# Fitting a helical minibinder to ribosomal protein bS6

The binding site on small ribosomal subunit protein bS6, from a Dehalococcoidia bacterium, poses a problem of mixed chemistry. Its strands and loops expose greasy and aromatic side chains right beside acidic and basic ones. A binder has to cover this patchwork while paying the cost of taking water away from its charged groups.

Target sequence: MRDYELVFIVRPDLEDEAVQGLIDRVAGLIREYGGEVKKVEPWGRRKFAYFINRYREGYYVLMQFVLNARRVADLERWLLLNEDVVRHLIVRLDEVALKAKGAPAEPAVASEAPEPEAAEVGAASTTEE

Starting binder, 63 residues with two helices at the interface: SLEELEEIILYLITATIDLINEIERLGLDEELRQYAVSLYSSFRRIFEEIRKAKAAAEAAENQ

Folding the sequences together gives this model.
Amino acid sequence: MRDYELVFIVRPDLEDEAVQGLIDRVAGLIREYGGEVKKVEPWGRRKFAYFINRYREGYYVLMQFVLNARRVADLERWLLLNEDVVRHLIVRLDEVALKAKGAPAEPAVASEAPEPEAAEVGAASTTEE
Amino acid sequence: SLEELEEIILYLITATIDLINEIERLGLDEELRQYAVSLYSSFRRIFEEIRKAKAAAEAAENQ
Repeated sequence: MRDYELVFIVRPDLEDEAVQGLIDRVAGLIREYGGEVKKVEPWGRRKFAYFINRYREGYYVLMQFVLNARRVADLERWLLLNEDVVRHLIVRLDEVALKAKGAPAEPAVASEAPEPEAAEVGAASTTEE
Repeated sequence: SLEELEEIILYLITATIDLINEIERLGLDEELRQYAVSLYSSFRRIFEEIRKAKAAAEAAENQ
């Protein structure tokens, strides 16, 4: 069982009642697959003046849930086959670097850190010679 | 405004979703996919902060 986040976008011409039905259907699928829905957060209808496509409009929904990883593919397939879902993304919460528990927080590698300073203050480093 | 910021960040989230899906469709390497997922994570955090700021503003008006 792992923690996941799903964002899906529903086609803009679907009525609010049908959108709610779709939300309920997706939450129901997660439960049918043996998972647990932790959060359902509609973000509402959005329309952007500029985007990759001519019109960028849809109803945005966030879900956070717990599900067996082998069943995530079943959920993904259902979303791909649903004509009312125009975009979706499922990510594991530990994959999005949200400091999910279970992984050591201390990176052993320090050599790749870019210098985040606008300018070095000369030989201000003091502790080592 | 907070509404303009929310619109901007949600646009970035949507574009990043498309980016991740395209990386996967093209079969590009996993390291590149992880960079794109990291961008998604950052924009999601900013979106959460904007939502918190809007909720705090509404609470202050009721006080």

All structures and effects on binding here are computational estimates, untested by experiment. Each mutant is compared with the template, the best design so far. Residues belong to the binder unless identified as the target's.

## Both helices against the strands and loops

Q: What do E7D, Y40F and F47A do to the starting design?

A: The mutant comes out far behind in the prediction. On helix 2, F40 still meets the target's V7 and L89 but lacks the hydroxyl that bonds to target E5. A47 offers target W43 a much smaller side chain. On helix 1, D7 trades contact with target F48 for a salt bridge to target R46, apparently too little compensation.

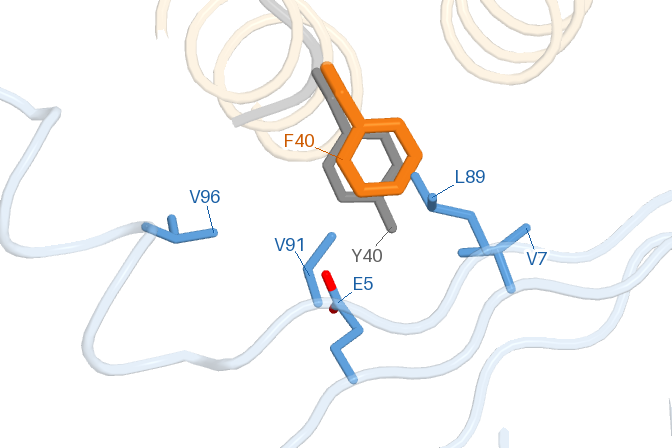
Y40F near target E5, V7 and L89, with the old side chain gray, the new one orange and target residues blue. Only one of the repeated predictions is pictured each time, with dashes for its possible hydrogen bonds; a bond that most other predictions lack is treated as absent in the text.

Q: How do Y11G, Q34R and R51E fare?

A: They underperform badly in silico. Y11 rests against the target's loop residues F48, Y50 and F51, whereas glycine, a poor helix former, only grazes that loop. Reversing the charge at 51 swaps a salt bridge with target E41 for one with target R46, and R34 finds no lasting partner. The separate costs cannot be untangled.

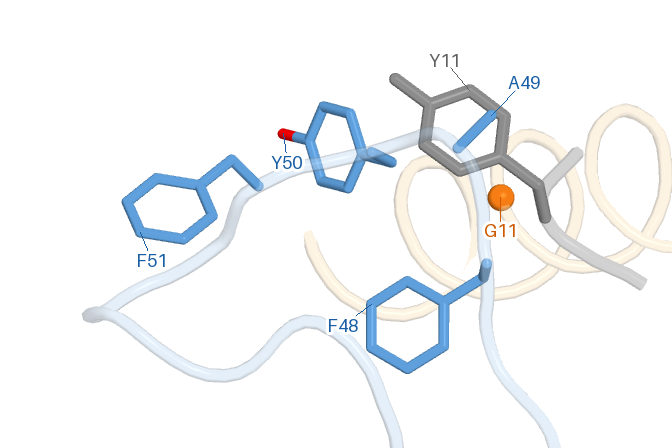
Y11G beside target F48, A49, Y50 and F51.

Q: What about A15L with E48R?

A: The pair is predicted to diminish binding. Neither alanine nor leucine at 15 holds a contact with the target. R48 removes a like-charge pairing with target E41 and merely brushes target L98. These contacts do not explain the decline.

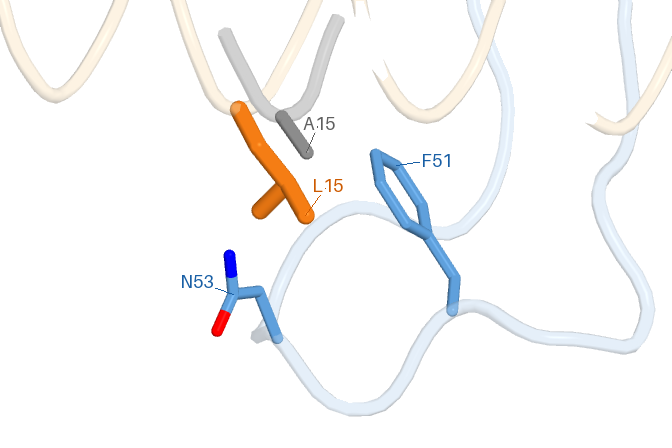
A15L with target F51 and N53.

Q: What happens with D18N and R44N?

A: This mutant comes out behind in the prediction. D18 on helix 1 forms a salt bridge with target R87, and R44 on helix 2 forms one with target E5. The asparagines keep hydrogen bonds to those partners, but neutral amides probably replace the charge attraction poorly. N44 also loses touch with target L62.

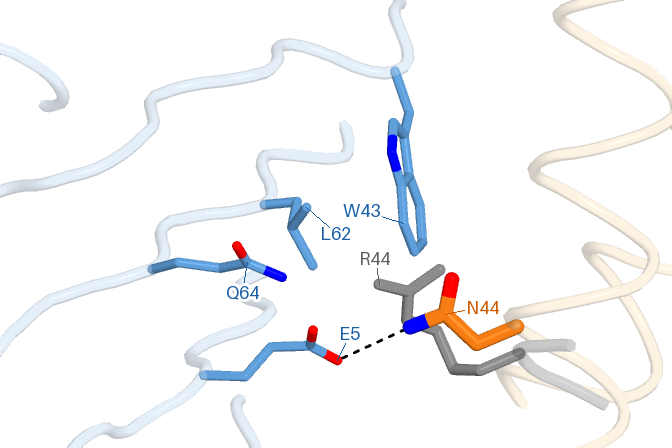
R44N among target E5, W43, L62 and Q64.

Q: How does E6H, D18V and F47L compare?

A: The combination underperforms in silico. H6 gives up the salt bridge to target R46, V18 leaves target R87 for the target's Y50 and I52, and L47 stays on target W43. E7 and E22 take over the two arginines, but L10 loses target F48 and Y60, suggesting a poorer fit for helix 1.

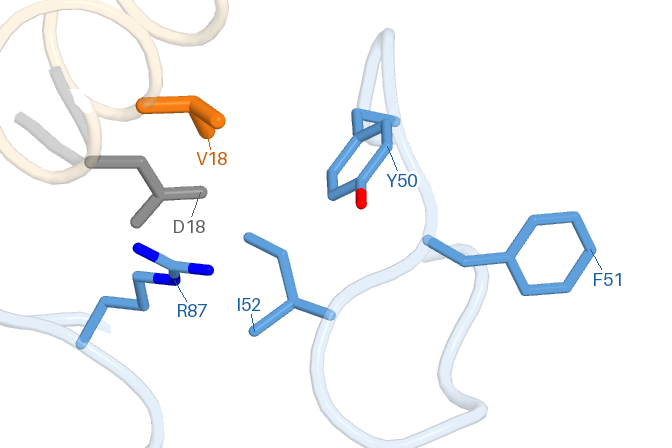
D18V with target Y50, F51, I52 and R87.

Q: What is the effect of Y11H and I20T?

A: The mutant comes out ahead in the prediction and becomes the template. H11 lies against target A49 in place of the aromatic loop residues, while the smaller T20 stays on target L89. The binder shifts, adding a hydrogen bond from D18 to target Y50 and bringing V37 onto target V91. This reseating may explain the gain, though neither change is tested alone.

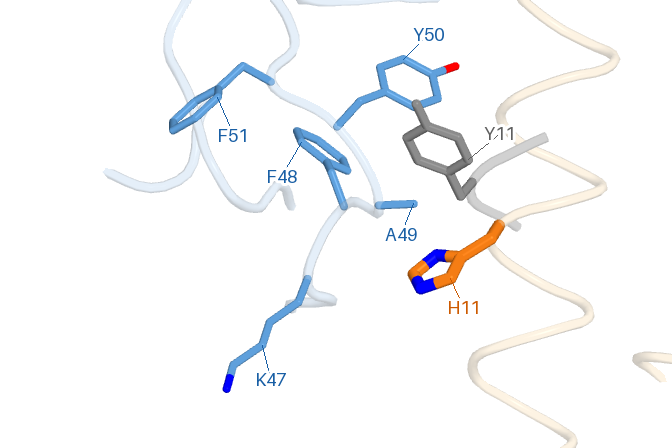
Y11H beside target K47, F48, A49, Y50 and F51.

## Helix 1 and the target's Y60

Q: On this template, what do E6Q, T14V and E30Q do?

A: They are predicted to diminish binding sharply. Valine resembles threonine in shape and still touches target Y60, but cannot make T14's hydrogen bond to it. Q6 drops the salt bridge to target R46. These losses seem to outweigh any relief from removing E30's negative charge near target E95.

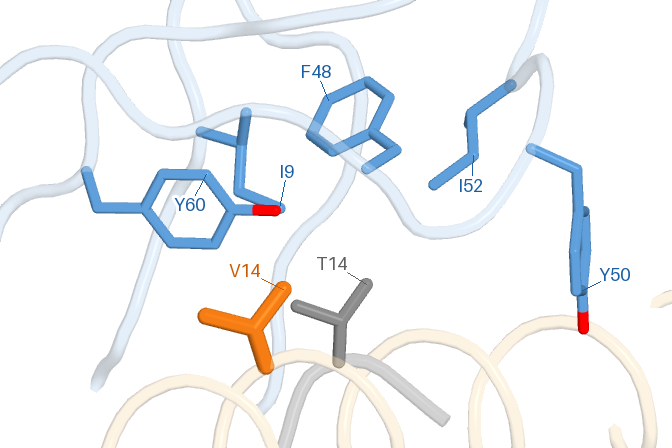
T14V with target I9, F48, I52 and Y60.

Q: And E7K, T14M and R51T?

A: This set underperforms in silico. M14 reaches widely, to the target's I9, F48, I52, Y60 and R87, yet forfeits the hydrogen bond. T51 loses the salt bridge to target E41, and position 7 remains unengaged. Extra nonpolar contact apparently fails to make up for the missing polar links.

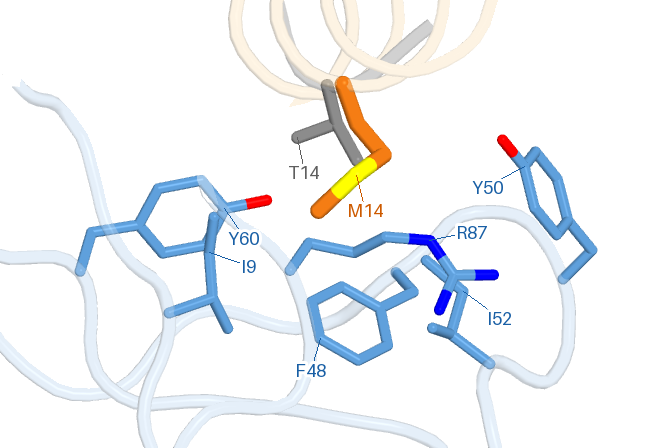
T14M among target I9, F48, I52, Y60 and R87.

## The strand surface around the target's E5 and V7

Q: Where do E6R and Y40A leave the design?

A: It falls far behind in the prediction. Y40 bonds to target E5 and covers the target's V7 and L89, while alanine scarcely reaches the leucine. R6 turns an attraction to target R46 into a meeting of positive charges, and the binder shifts. Either change could be costly.

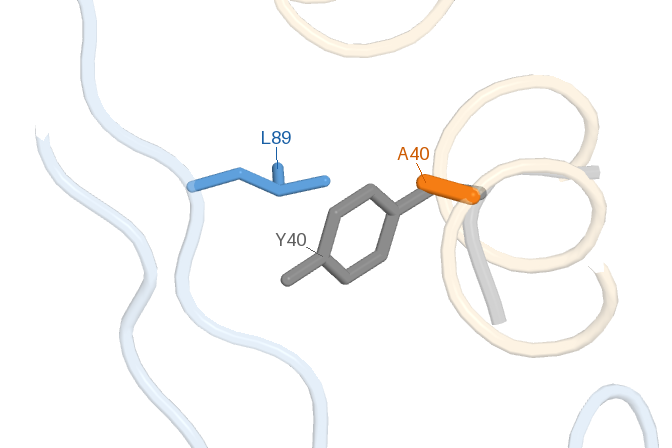
Y40A near target L89, with the old binder laid onto the new pose.

Q: What comes of pairing R44N with E48D?

A: The mutant underperforms in silico. D48 is still an acid close to target E41, so little changes there. N44 again exchanges the salt bridge with target E5 for a hydrogen bond and loses target L62, making it the likelier cause.

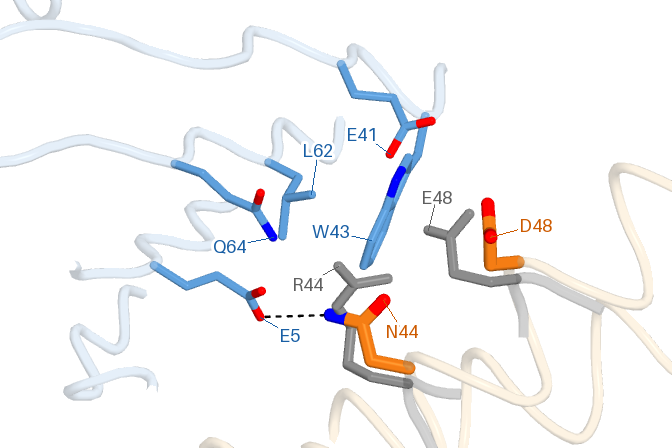
R44N and E48D with target E5, E41, W43 and L62.

Q: How about E7A with R44Q?

A: These changes are predicted to diminish binding greatly. Position 7 has no stable contact before or after, which points toward 44. Glutamine stays against target W43 but loses the target's L62 and E5, lacking even the hydrogen bond that asparagine makes.

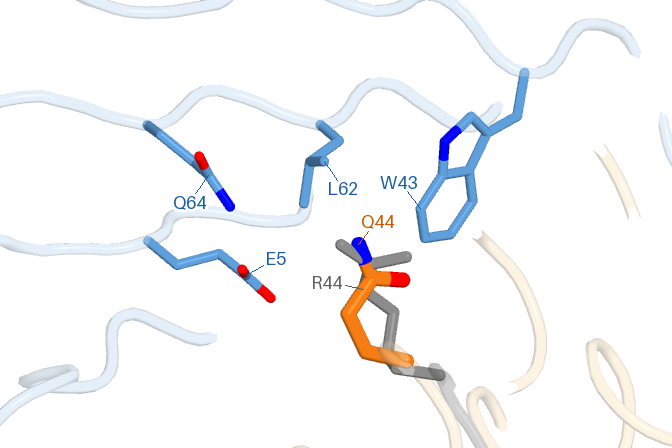
R44Q with target E5, W43, L62 and Q64.

Q: What do R33Q and R44W bring?

A: The mutant underperforms by a wide margin in silico. W44 settles on the target's V7 and L62 but has no charge to offer target E5. Q33 loses the salt bridge to target E95, and L10 comes off target W43. Aromatic bulk seems a poor exchange for these charge pairs on helix 2.

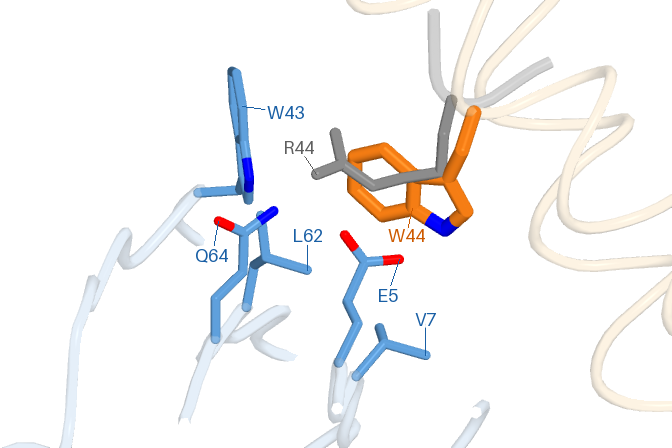
R44W among target E5, V7, W43 and L62.

Q: How do I17N and E30Q turn out?

A: They come out far behind in the prediction. I17 on helix 1 covers the target's V7 and L89. Asparagine keeps only the leucine, and Y40 also loses target V7. Q30 sheds its proximity to the target's E95 and P107. A polar amide on a greasy patch is a plausible culprit, although E30Q may contribute.

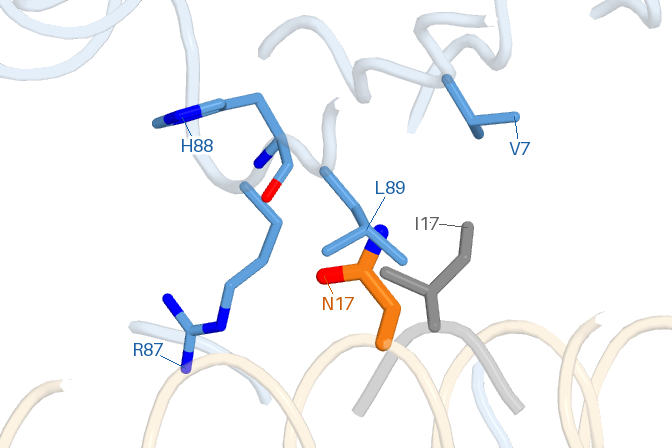
I17N with target V7, R87, H88 and L89.

Q: What happens with E7L, Y40H and F47Y?

A: The trio is predicted to diminish binding. L7 has no lasting partner and Y47 keeps the contact with target W43, so the clearest difference is at 40. The shorter histidine retains target L89 but loses target V7 and the hydrogen bond to target E5, suggesting that a ring alone is insufficient.

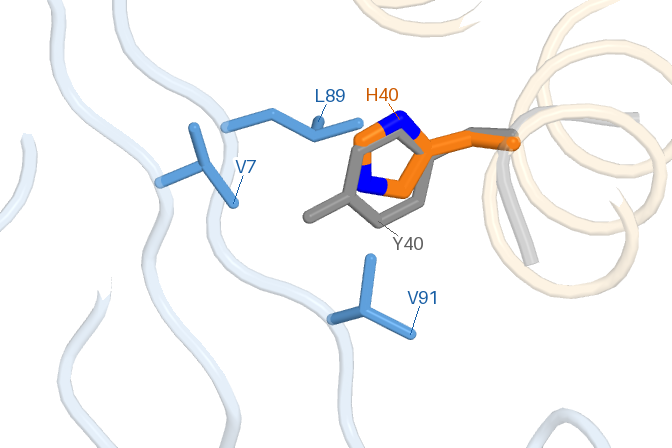
Y40H near target V7, L89 and V91, with the old binder laid onto the new pose.

## The edges of the site

Q: What is the effect of E24R, Q34R and S41L?

A: This mutant outperforms the template in silico and replaces it. Unlike the unpartnered E24, R24 forms a salt bridge with E76 on a target helix. L41 extends serine's contact with target V96 to target V91, a natural match for a greasy side chain. R34, like Q34, only skims the surface. The binder shifts and E48 pairs with target K39. Positions 24 and 41 look most influential, but neither is isolated.

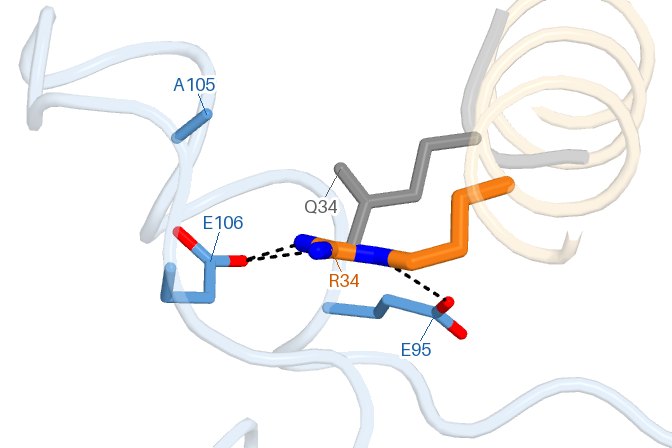
Q34R near target E95, A105 and E106.

Q: From here, how do E6D and R51F fare?

A: They come out behind in the prediction. D6 preserves the salt bridge to target R46, but F51 cannot replace arginine's charge pairing with target E41 and hardly reaches it. The binder also moves, taking L41 off target V91.

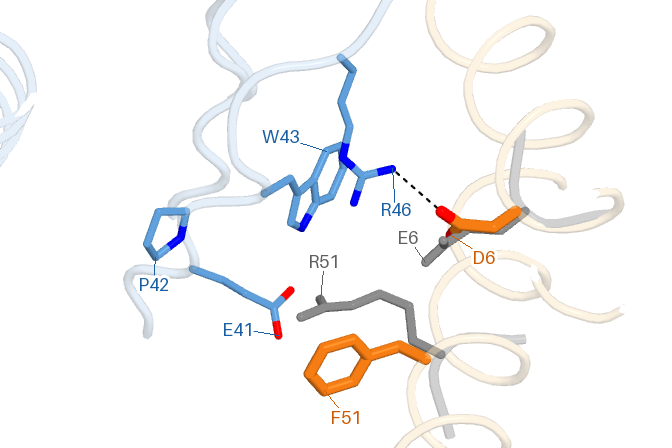
R51F and E6D with target E41, P42, W43 and R46.

Q: What if E6D comes with K54R and A55K?

A: The mutant underperforms in silico. D6 again pairs with target R46, and position 55 stays out of contact. R54, unlike the lysine it replaces in this template, sits close to target R46. Repulsion there, the shorter acid at 6 or the accompanying shift in pose could each contribute.

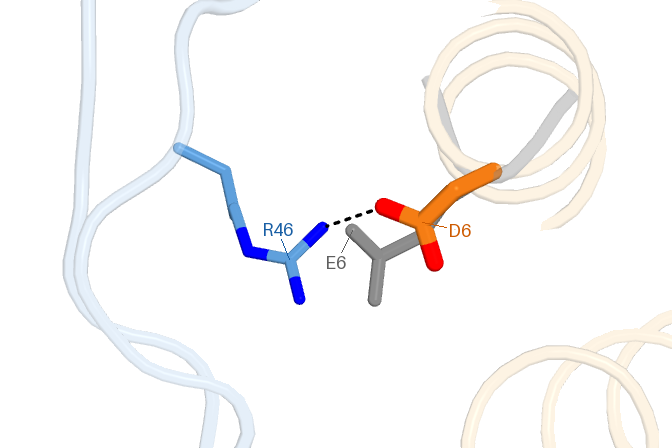
E6D beside target R46, with the old binder laid onto the new pose.

Q: How does E48V with R51W compare?

A: The pair is predicted to diminish binding. W51 lies against the target's E41 and W43, but without a salt bridge. V48 removes an acid near target E41 at the price of the pairing with target K39, and L41 slips off target V91 as the binder shifts. This edge appears to prefer charged partners.

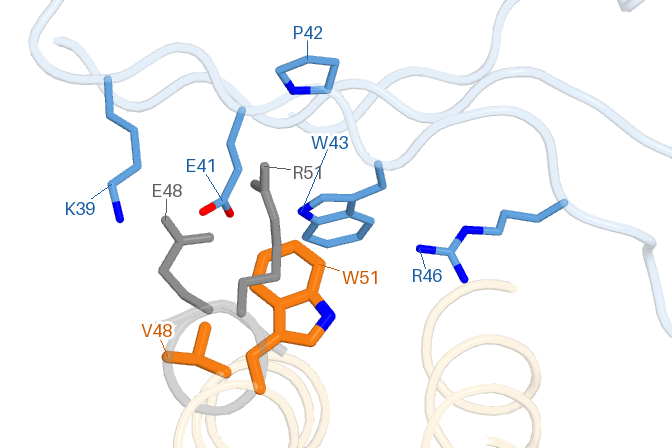
R51W and E48V with target K39, E41, W43 and R46.

Q: What do E6A and R51S do?

A: They come out behind in the prediction. Neither small side chain holds on to the target, so the salt bridges to the target's R46 and E41 disappear and the pose changes. Even peripheral charge pairs seem to help seat the helices.

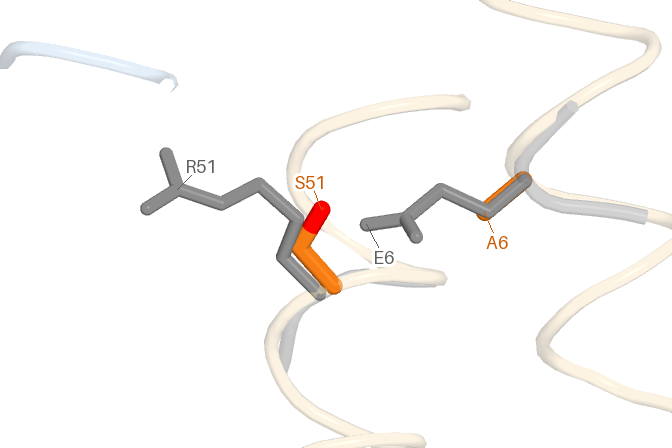
R51S and E6A, with the old binder laid onto the new pose and no target residue close enough to draw.

## What bS6 wants from a binder

The best design carries Y11H, I20T, E24R, Q34R and S41L. It comes out far ahead of the start in the prediction, with a confidently modeled interface in which H11 also hydrogen bonds to the backbone of target K47.

Final sequence: SLEELEEIILHLITATIDLTNEIRRLGLDEELRRYAVSLYLSFRRIFEEIRKAKAAAEAAENQ

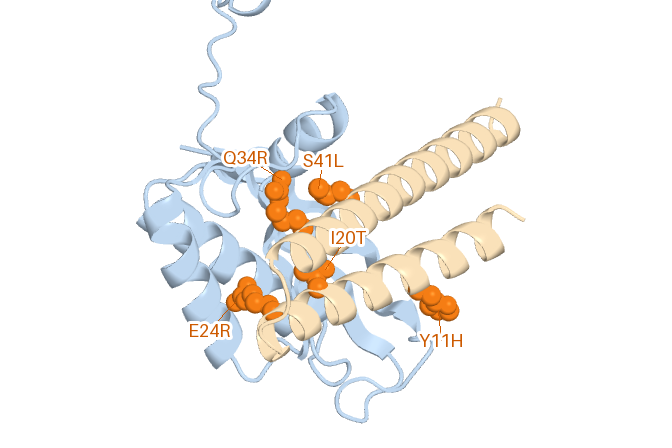
The final complex, with the target pale blue, the binder pale orange and side chains that differ from the start as orange spheres.

Because every mutant combines changes, preferences at single positions are inferences. At the center, the predictions favor nonpolar cover for the target's V7, L89, V91 and V96, supplied by I17, V37, Y40 and L41. They also favor hydroxyls where the target offers a partner: Y40 for target E5 and T14 for target Y60. L10 and F47 rest on target W43, while the smaller, more polar H11 and T20 do well together.

Around that center, the predictions favor complementary charges. Arginines at 44, 51, 33 and 24 meet the target's E5, E41, E95 and E76, and acids at 6, 18 and 48 meet its R46, R87 and K39. They disfavor a polar amide at 17, a shortened or hydroxyl-free side chain at 40, added positive charge beside target R46, and hydrophobic bulk gained at the expense of a salt bridge or hydrogen bond.